# Designing a minibinder against extracellular matrix regulatory protein A

An isoleucine on one strand of extracellular matrix regulatory protein A offered a hydrophobic foothold in a site bordered by helices and charged residues. A 63-residue minibinder was modelled against this target.

Target sequence: MTIKLINIGFGNIISANRMISIVSPESAPIKRMIQDARDRGMLIDATYGRRTRAVVVMDSDHIILSAVQPETVAHRLSVKEEIMDEGQG

Starting binder: SYSREEYEEWARKFRRLARKWVRQVKRGEMTKEELRELLRAQIVVGVGPEEYEKIRDEILREA

Computed backbone of the complex, before any changes:
Amino acid sequence: MTIKLINIGFGNIISANRMISIVSPESAPIKRMIQDARDRGMLIDATYGRRTRAVVVMDSDHIILSAVQPETVAHRLSVKEEIMDEGQG
Amino acid sequence: SYSREEYEEWARKFRRLARKWVRQVKRGEMTKEELRELLRAQIVVGVGPEEYEKIRDEILREA
């Protein structure tokens, strides 16, 4: 089994297998999720002070903030999978 | 292609996450329209749009 590693900005590397979803930080439910994760010590801020552009939800209940655009992260996932997101894959 | 087991594992993880969101809707902490928008904006690994659409519809039906 090959573990795909994805750079989500500033050298922060995550395992694509452990990622559940990627969303923008714009909606109220995501902002609440971020604050909840912060309060529980489960927030990883990988923005280095820049504007948060993507919120990555991990299967460990960690929330990762990235300054990389969601479309860029999604592109890196697509290249790893070799299966395009136009059908089953 | 994806194995049945990989799809089922991802689906379990995603449904567990979505159950928290459904609870927020039922408590009035999020609207159903906000949940619909959140589900539409998700980028998920290992599934196609048809499979995701089914899961999304199930989640919205519960909310």
């Amino acid at each position: 089994m090959t573990i795909k590693l994805i750079n989500i900005g500033f050298g922060n590397i995550i395992s694509a297998n452990r990622m559940i979803s990627i969303v923008s930080p714009e909606s109220a439910p995501i902002k609440r999720m971020i604050q909840d994760a912060r309060d529980r010590g489960m927030l990883i801020d990988a923005t280095y002070g820049r504007r948060t552009r993507a919120v990555v939800v991990m299967d460990s209940d960690h929330i990762i903030l990235s300054a990389v655009q969601p479309e860029t992260v999604a592109h890196r996932l697509s290249v790893k999978e070799e299966i395009m997101d136009e059908g089953q894959g | 292609s994806y194995s049945r087991e990989e799809y089922e594992e991802w689906a379990r993880k995603f449904r567990r996450l979505a159950r928290k969101w459904v609870r927020q809707v039922k408590r009035g902490e999020m609207t159903k329209e906000e949940l619909r928008e959140l589900l539409r904006a998700q980028i998920v690994v290992g599934v196609g749009p048809e499979e995701y659409e089914k899961i999304r519809d199930e989640i919205l039906r519960e909310a």

Nothing was measured in a lab: all structures and effects were computer predictions.

That isoleucine, the target's Ile20, lay against the binder's first helix, while a binder loop ran along the target's Ser21 and Ile22. Each variant was built on and compared with the working design, the best so far. Changed residues were always the binder's.

## The strand and the helix beside it

The first variant changed Trp10 to Ile, Trp21 to Phe, Gln42 to Trp and Val45 to Trp. The tryptophans had grazed the target's Ile20 and Met33, respectively; Gln42 had hydrogen-bonded to its Ser21, and Val45 had rested on its Leu77. Together, the changes appeared to strongly disfavor predicted binding. No reliable pose emerged, though two bulky rings may have crowded the loop.

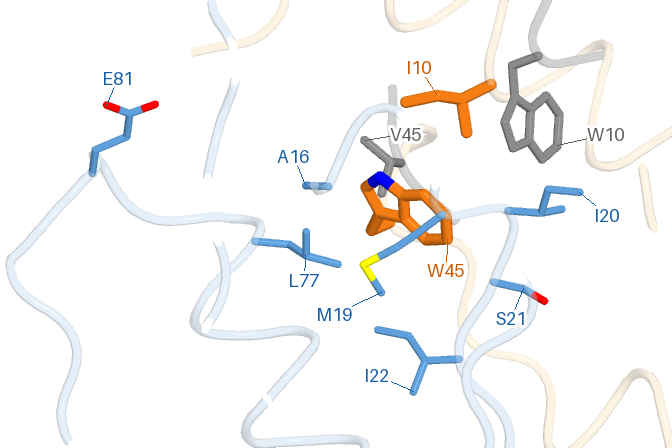
Val45 to Trp and Trp10 to Ile near the target's Ile20 and Leu77, with old side chains gray, new ones orange and target residues blue. Throughout, dashed lines are the polar contacts of just the one model drawn; only those that persist from model to model count as bonds in the text.

Met30 to Asp replaced a side chain lying against the target's Pro29. Its predicted effect was to weaken binding greatly, leaving the pose uncertain. A short, charged side chain probably made a poor partner for the nonpolar proline ring.

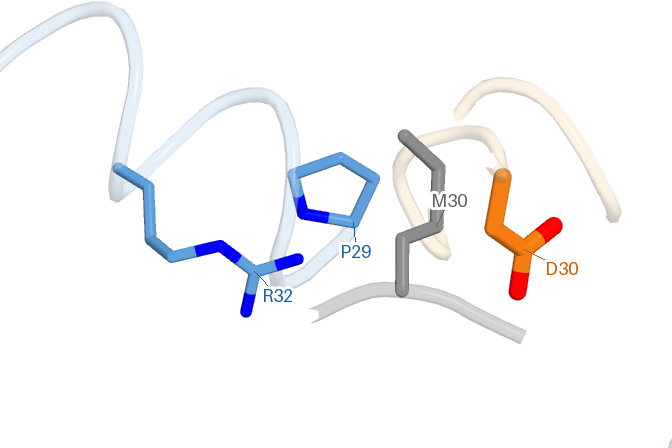
Met30 to Asp, laid onto the earlier pose, by the target's Pro29 and Arg32.

Met30 to Gln revisited that contact, along with Val44 to Leu, where the valine had brushed the target's Ile20. The pair had essentially no effect on predicted binding. Gln30 still covered the target's Pro29, and Leu44 grazed its Leu77. Longer than aspartate and neutral, glutamine could apparently stand in for methionine.

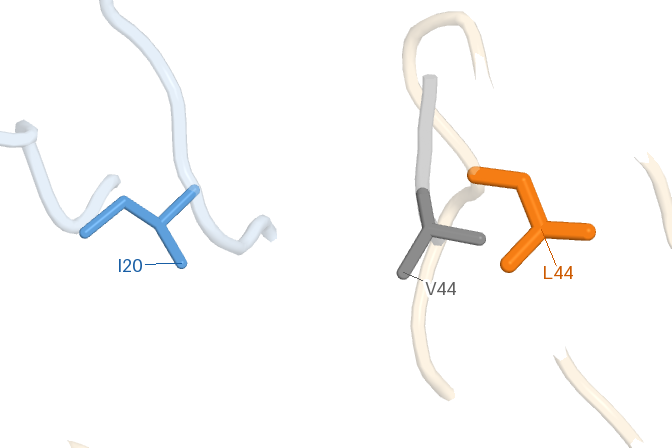
Val44 to Leu near the target's Ile20.

Next came Glu29 to Asn, Leu38 to Ile, Gly48 to Asp and Glu51 to Asn. Glu29 had skimmed the target's Arg32, and Leu38 had nestled against its Pro29 and Ile30; the others had no steady contact. The binder was then expected to grip more loosely than the working design. No dependable pose remained. Isoleucine's branching might have disturbed the packing, but it was not tested alone.

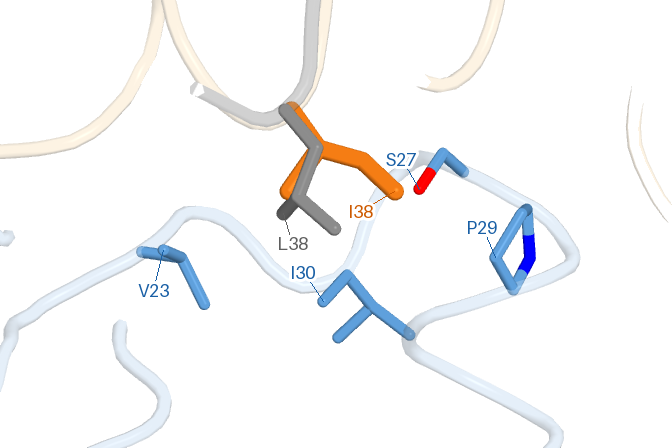
Leu38 to Ile by the target's Pro29 and Ile30.

Trp10 to Ile, at the light contact with the target's Ile20, was paired with Lys13 to Tyr. The lysine had lain against the target's Ile20 and Asp59, forming a salt bridge with the latter. The pair appeared to disfavor predicted binding heavily, and the model found no convincing pose. Tyrosine could not supply the positive charge, though losing tryptophan might also have mattered.

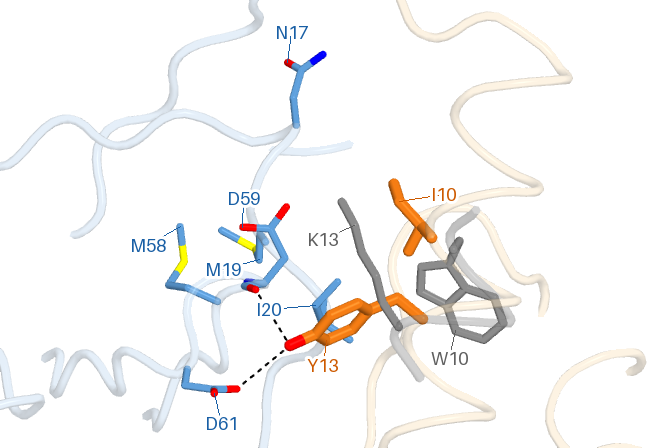
Lys13 to Tyr and Trp10 to Ile around the target's Ile20 and Asp59.

Glu29 to Gln removed a charge that had only just reached the target's Arg32. This left predicted binding much as it was. Gln29 made a backbone hydrogen bond with that arginine, suggesting that the charge had contributed little.

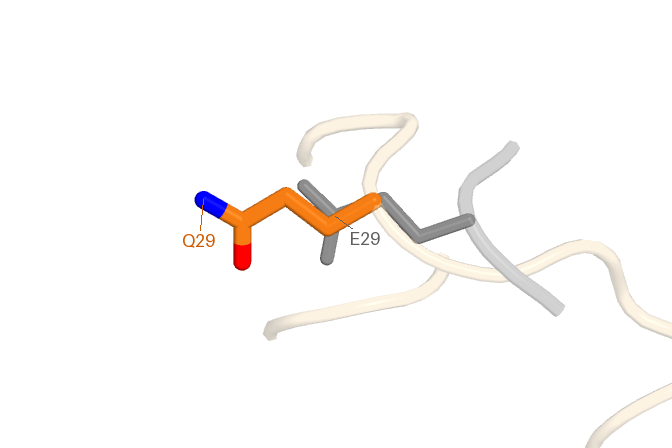
Glu29 to Gln, with no target residue near enough to draw.

Glu29 to Gln then joined Leu17 to Ala, Lys20 to Gln and Leu38 to Phe. Leu17 had covered the target's Val57, Lys20 had formed a salt bridge with its Asp61, and Leu38 had met its Pro29 and Ile30. The set sharply weakened predicted binding and gave no trustworthy pose. Since Gln29 alone had been tolerated, the lost charge or resized hydrophobic residues were likelier causes.

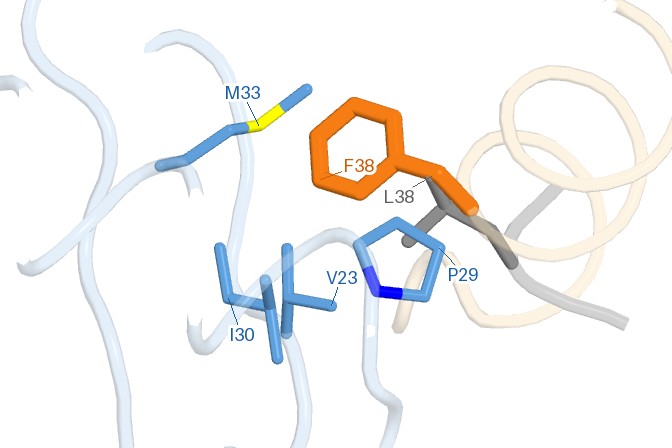
Leu38 to Phe among the target's Pro29, Ile30 and Met33.

## The binder's loop along the strand

Gln42 to Phe replaced the hydrogen-bond partner of the target's Ser21, while Gly48 to Asp altered a loop residue without steady contact. The binder was predicted to grip far more loosely, with no settled pose. Phenylalanine could not make that bond, and losing glycine might have restricted the loop.

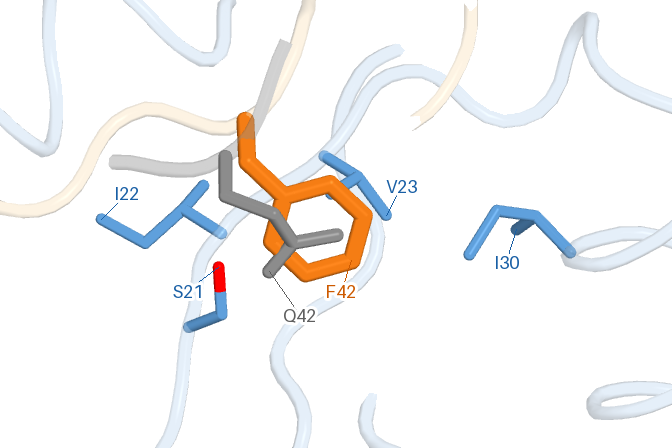
Gln42 to Phe beside the target's Ser21 and Val23.

Ile43 to Thr came with Glu51 to Pro, away from the interface. Ile43 had touched the target's Ile22 and Pro70 and made a backbone-to-backbone hydrogen bond with Ile22. The pair appeared neutral for predicted binding. The pose shifted, but Thr43 kept those contacts, perhaps because threonine branches like isoleucine. The original still stood as the working design.

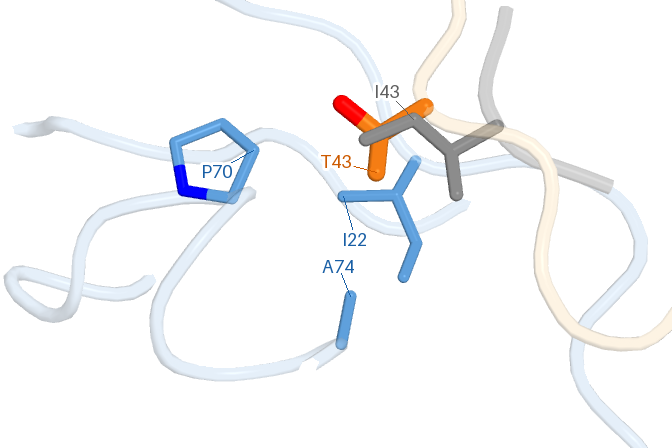
Ile43 to Thr near the target's Ile22, Pro70 and Ala74.

Lys20 to Arg and Val45 to Pro altered the salt bridge to the target's Asp61 and the contact with its Leu77. Their predicted effect was to strengthen binding, and both entered the working design. Arg20 kept the bridge, although it approached the target's like-charged Arg40. Pro45 nestled against the target's Ile22, Ala74 and Leu77. Broader packing and a stiffer loop were plausible reasons, but neither change was isolated.

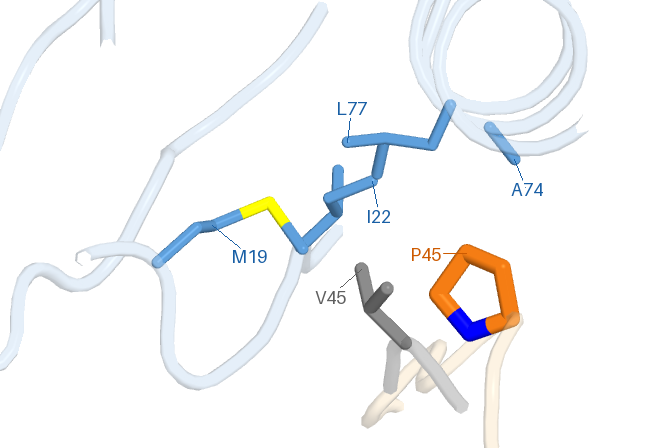
Val45 to Pro, with the old binder laid onto the new pose, by the target's Ile22, Ala74 and Leu77.

## The charged helix face and the loop

Gln24 to Glu put a charge where the glutamine had brushed the target's Asp36. It improved predicted binding and was carried forward. Glu24 formed a salt bridge with the target's Arg32, while the binder's Glu34 lost its contacts with that arginine and the target's Pro29. The binder's Arg20 left the target's Arg40, lay against its Met33 and paired with its Asp36. The gain probably came from better charge matching along this helix.

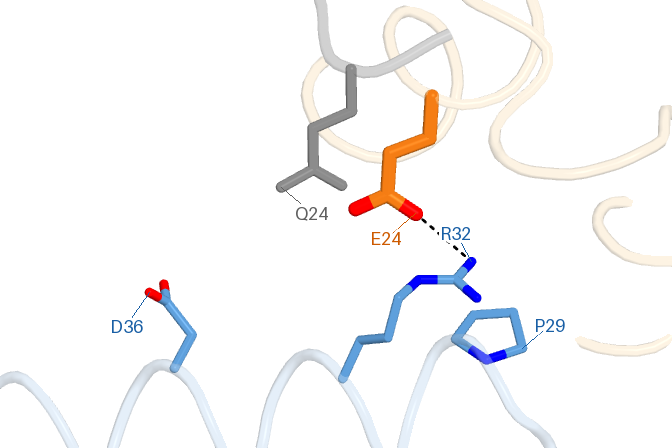
Gln24 to Glu near the target's Arg32 and Asp36.

Glu24 to Leu, at that new bridge, came with Ala41 to Lys, Gln42 to Asp and Ile43 to Asn. Ala41 had grazed the target's Ile22 and Val23, Gln42 had met its Ser21 and Val23, and Ile43 its Ile22 and Pro70. The expected grip was much looser than the working design's, and no credible pose emerged. Losing the bridge or adding polarity against nonpolar residues could each have contributed.

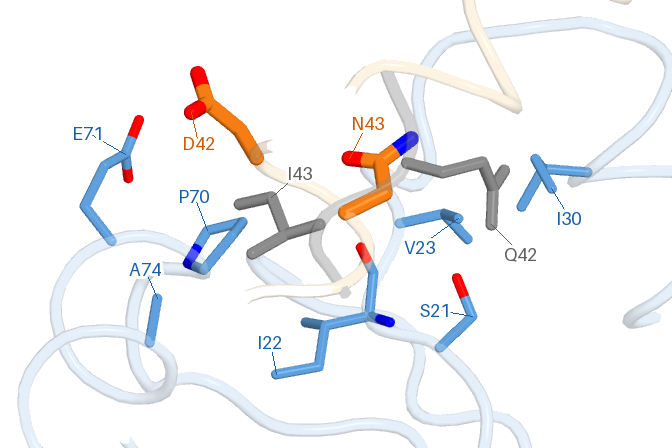
Ile43 to Asn and Gln42 to Asp along the target's Ser21, Ile22 and Val23.

Another variant changed Phe14 to Tyr, Arg20 to Ser, Glu29 to Asp and Leu38 to Ala. In order, the old residues had contacted the target's Ile20, its Met33 and Asp36, its Arg32, and its Pro29 and Ile30. Together, these appeared to strongly disfavor predicted binding. The pose was unresolved, but serine and alanine were probably too short to maintain their predecessors' contacts.

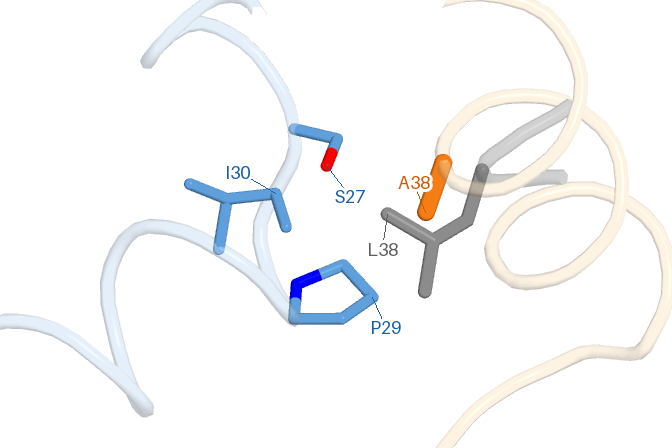
Leu38 to Ala by the target's Pro29 and Ile30.

Lys13 to Met and Phe14 to Tyr, both against the target's Ile20, accompanied Ala41 to Arg and Ile43 to Gln, both beside its Ile22. Their predicted effect was a large loss of binding. All four positions kept their neighbors, but Met13 lacked the salt bridge to the target's Asp59. That loss was one possible cause, as was added polarity at the other positions.

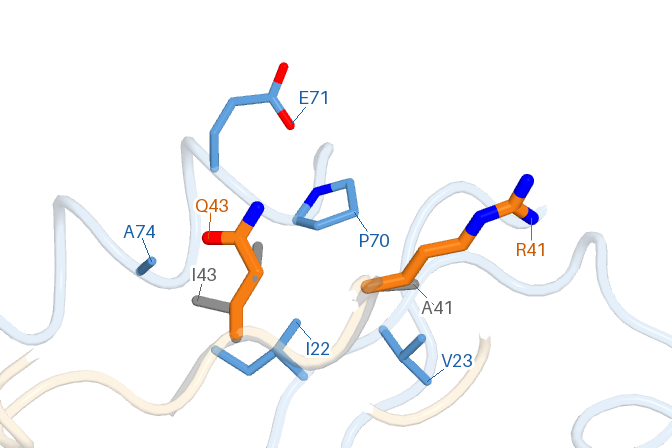
Ile43 to Gln and Ala41 to Arg near the target's Ile22, Val23 and Pro70.

Gln42 to Ile singled out the residue that bonded to the target's Ser21 and leaned on its Val23. It greatly weakened predicted binding. Ile42 kept the packing but lost the hydrogen bond, suggesting that nonpolar contact was not enough here.

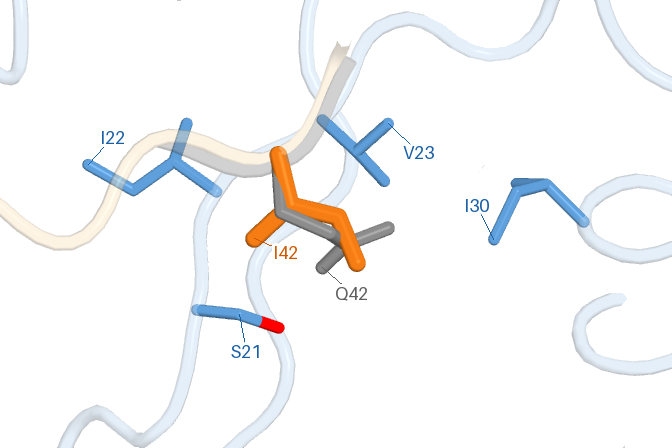
Gln42 to Ile beside the target's Ser21 and Val23.

## The binder's helices

Arg23 to Glu, Glu51 to Asp, Glu53 to Arg and Ile55 to Leu involved no steady target contacts. With these changes, the binder was expected to grip more tightly, and all four joined the working design. The new residues also stayed clear of the target, so contacts did not explain the gain; an effect on the binder's fold was possible.

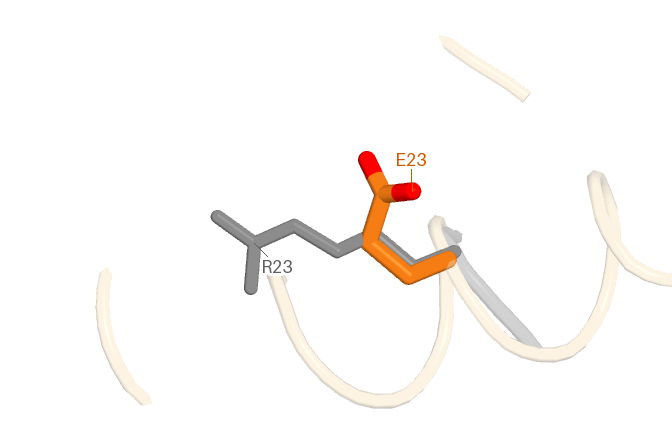
Arg23 to Glu, with no target residue within drawing range.

Phe14 to Tyr and Leu17 to Glu altered the residues covering the target's Ile20 and Val57, respectively. The pair appeared to disfavor predicted binding. Both contacts persisted, but Glu17 sat near the target's Asp61. Repulsion was a likely cost, though tyrosine's share was unknown.

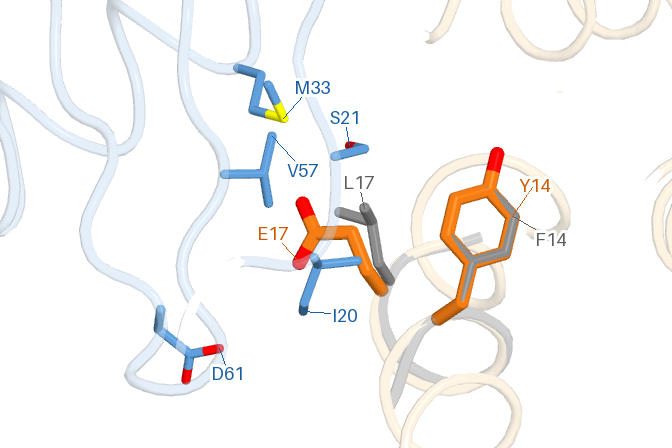
Leu17 to Glu and Phe14 to Tyr near the target's Ile20, Val57 and Asp61.

Phe14 to Leu removed the aromatic ring against the target's Ile20. Its predicted effect was to weaken binding markedly. Leu14 still touched that isoleucine, but the binder's Pro45 lost the target's Ile22, while Gln42 and Ile43 gained packing on the target's Ser21 and Ala74. Phenylalanine's particular shape may have helped seat both helix and loop.

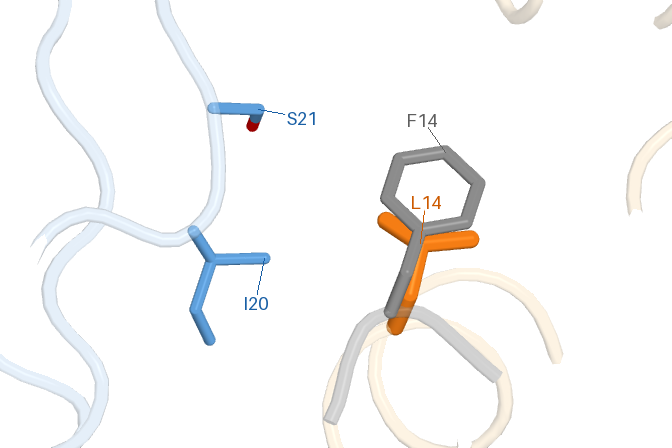
Phe14 to Leu by the target's Ile20 and Ser21.

## The whole interface

The best design carried Lys20 to Arg, Arg23 to Glu, Gln24 to Glu, Val45 to Pro, Glu51 to Asp, Glu53 to Arg and Ile55 to Leu. It was predicted to bind far better than the start, with a confidently modelled interface.

Final binder: SYSREEYEEWARKFRRLARRWVEEVKRGEMTKEELRELLRAQIVPGVGPEDYRKLRDEILREA

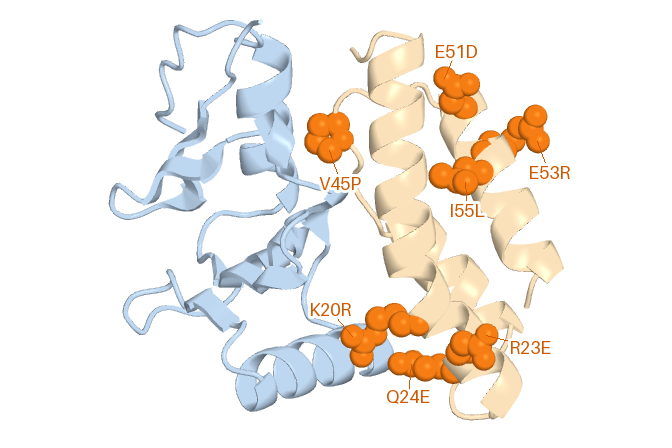
The final complex, with the target pale blue, the binder pale orange and side chains differing from the start as orange spheres.

The predictions favored nonpolar cover: Phe14 and Trp10 on the target's Ile20, Leu17 on its Val57, Met30 and Leu38 around its Pro29, and Pro45 by its Leu77. Along the strand, they favored Gln42 hydrogen-bonding to the target's Ser21, with a branched residue at binder position 43 whose backbone paired with the target's Ile22. Around these, they favored complementary charges: Lys13, Arg20 and Glu24 facing the target's Asp59, Asp36 and Arg32, respectively.

Single changes argued most clearly against leucine at binder position 14, aspartate at 30 and isoleucine at 42. Combined changes suggested, less firmly, avoiding an acid at 17, an uncharged residue at 13 or a reshaped side chain at 38.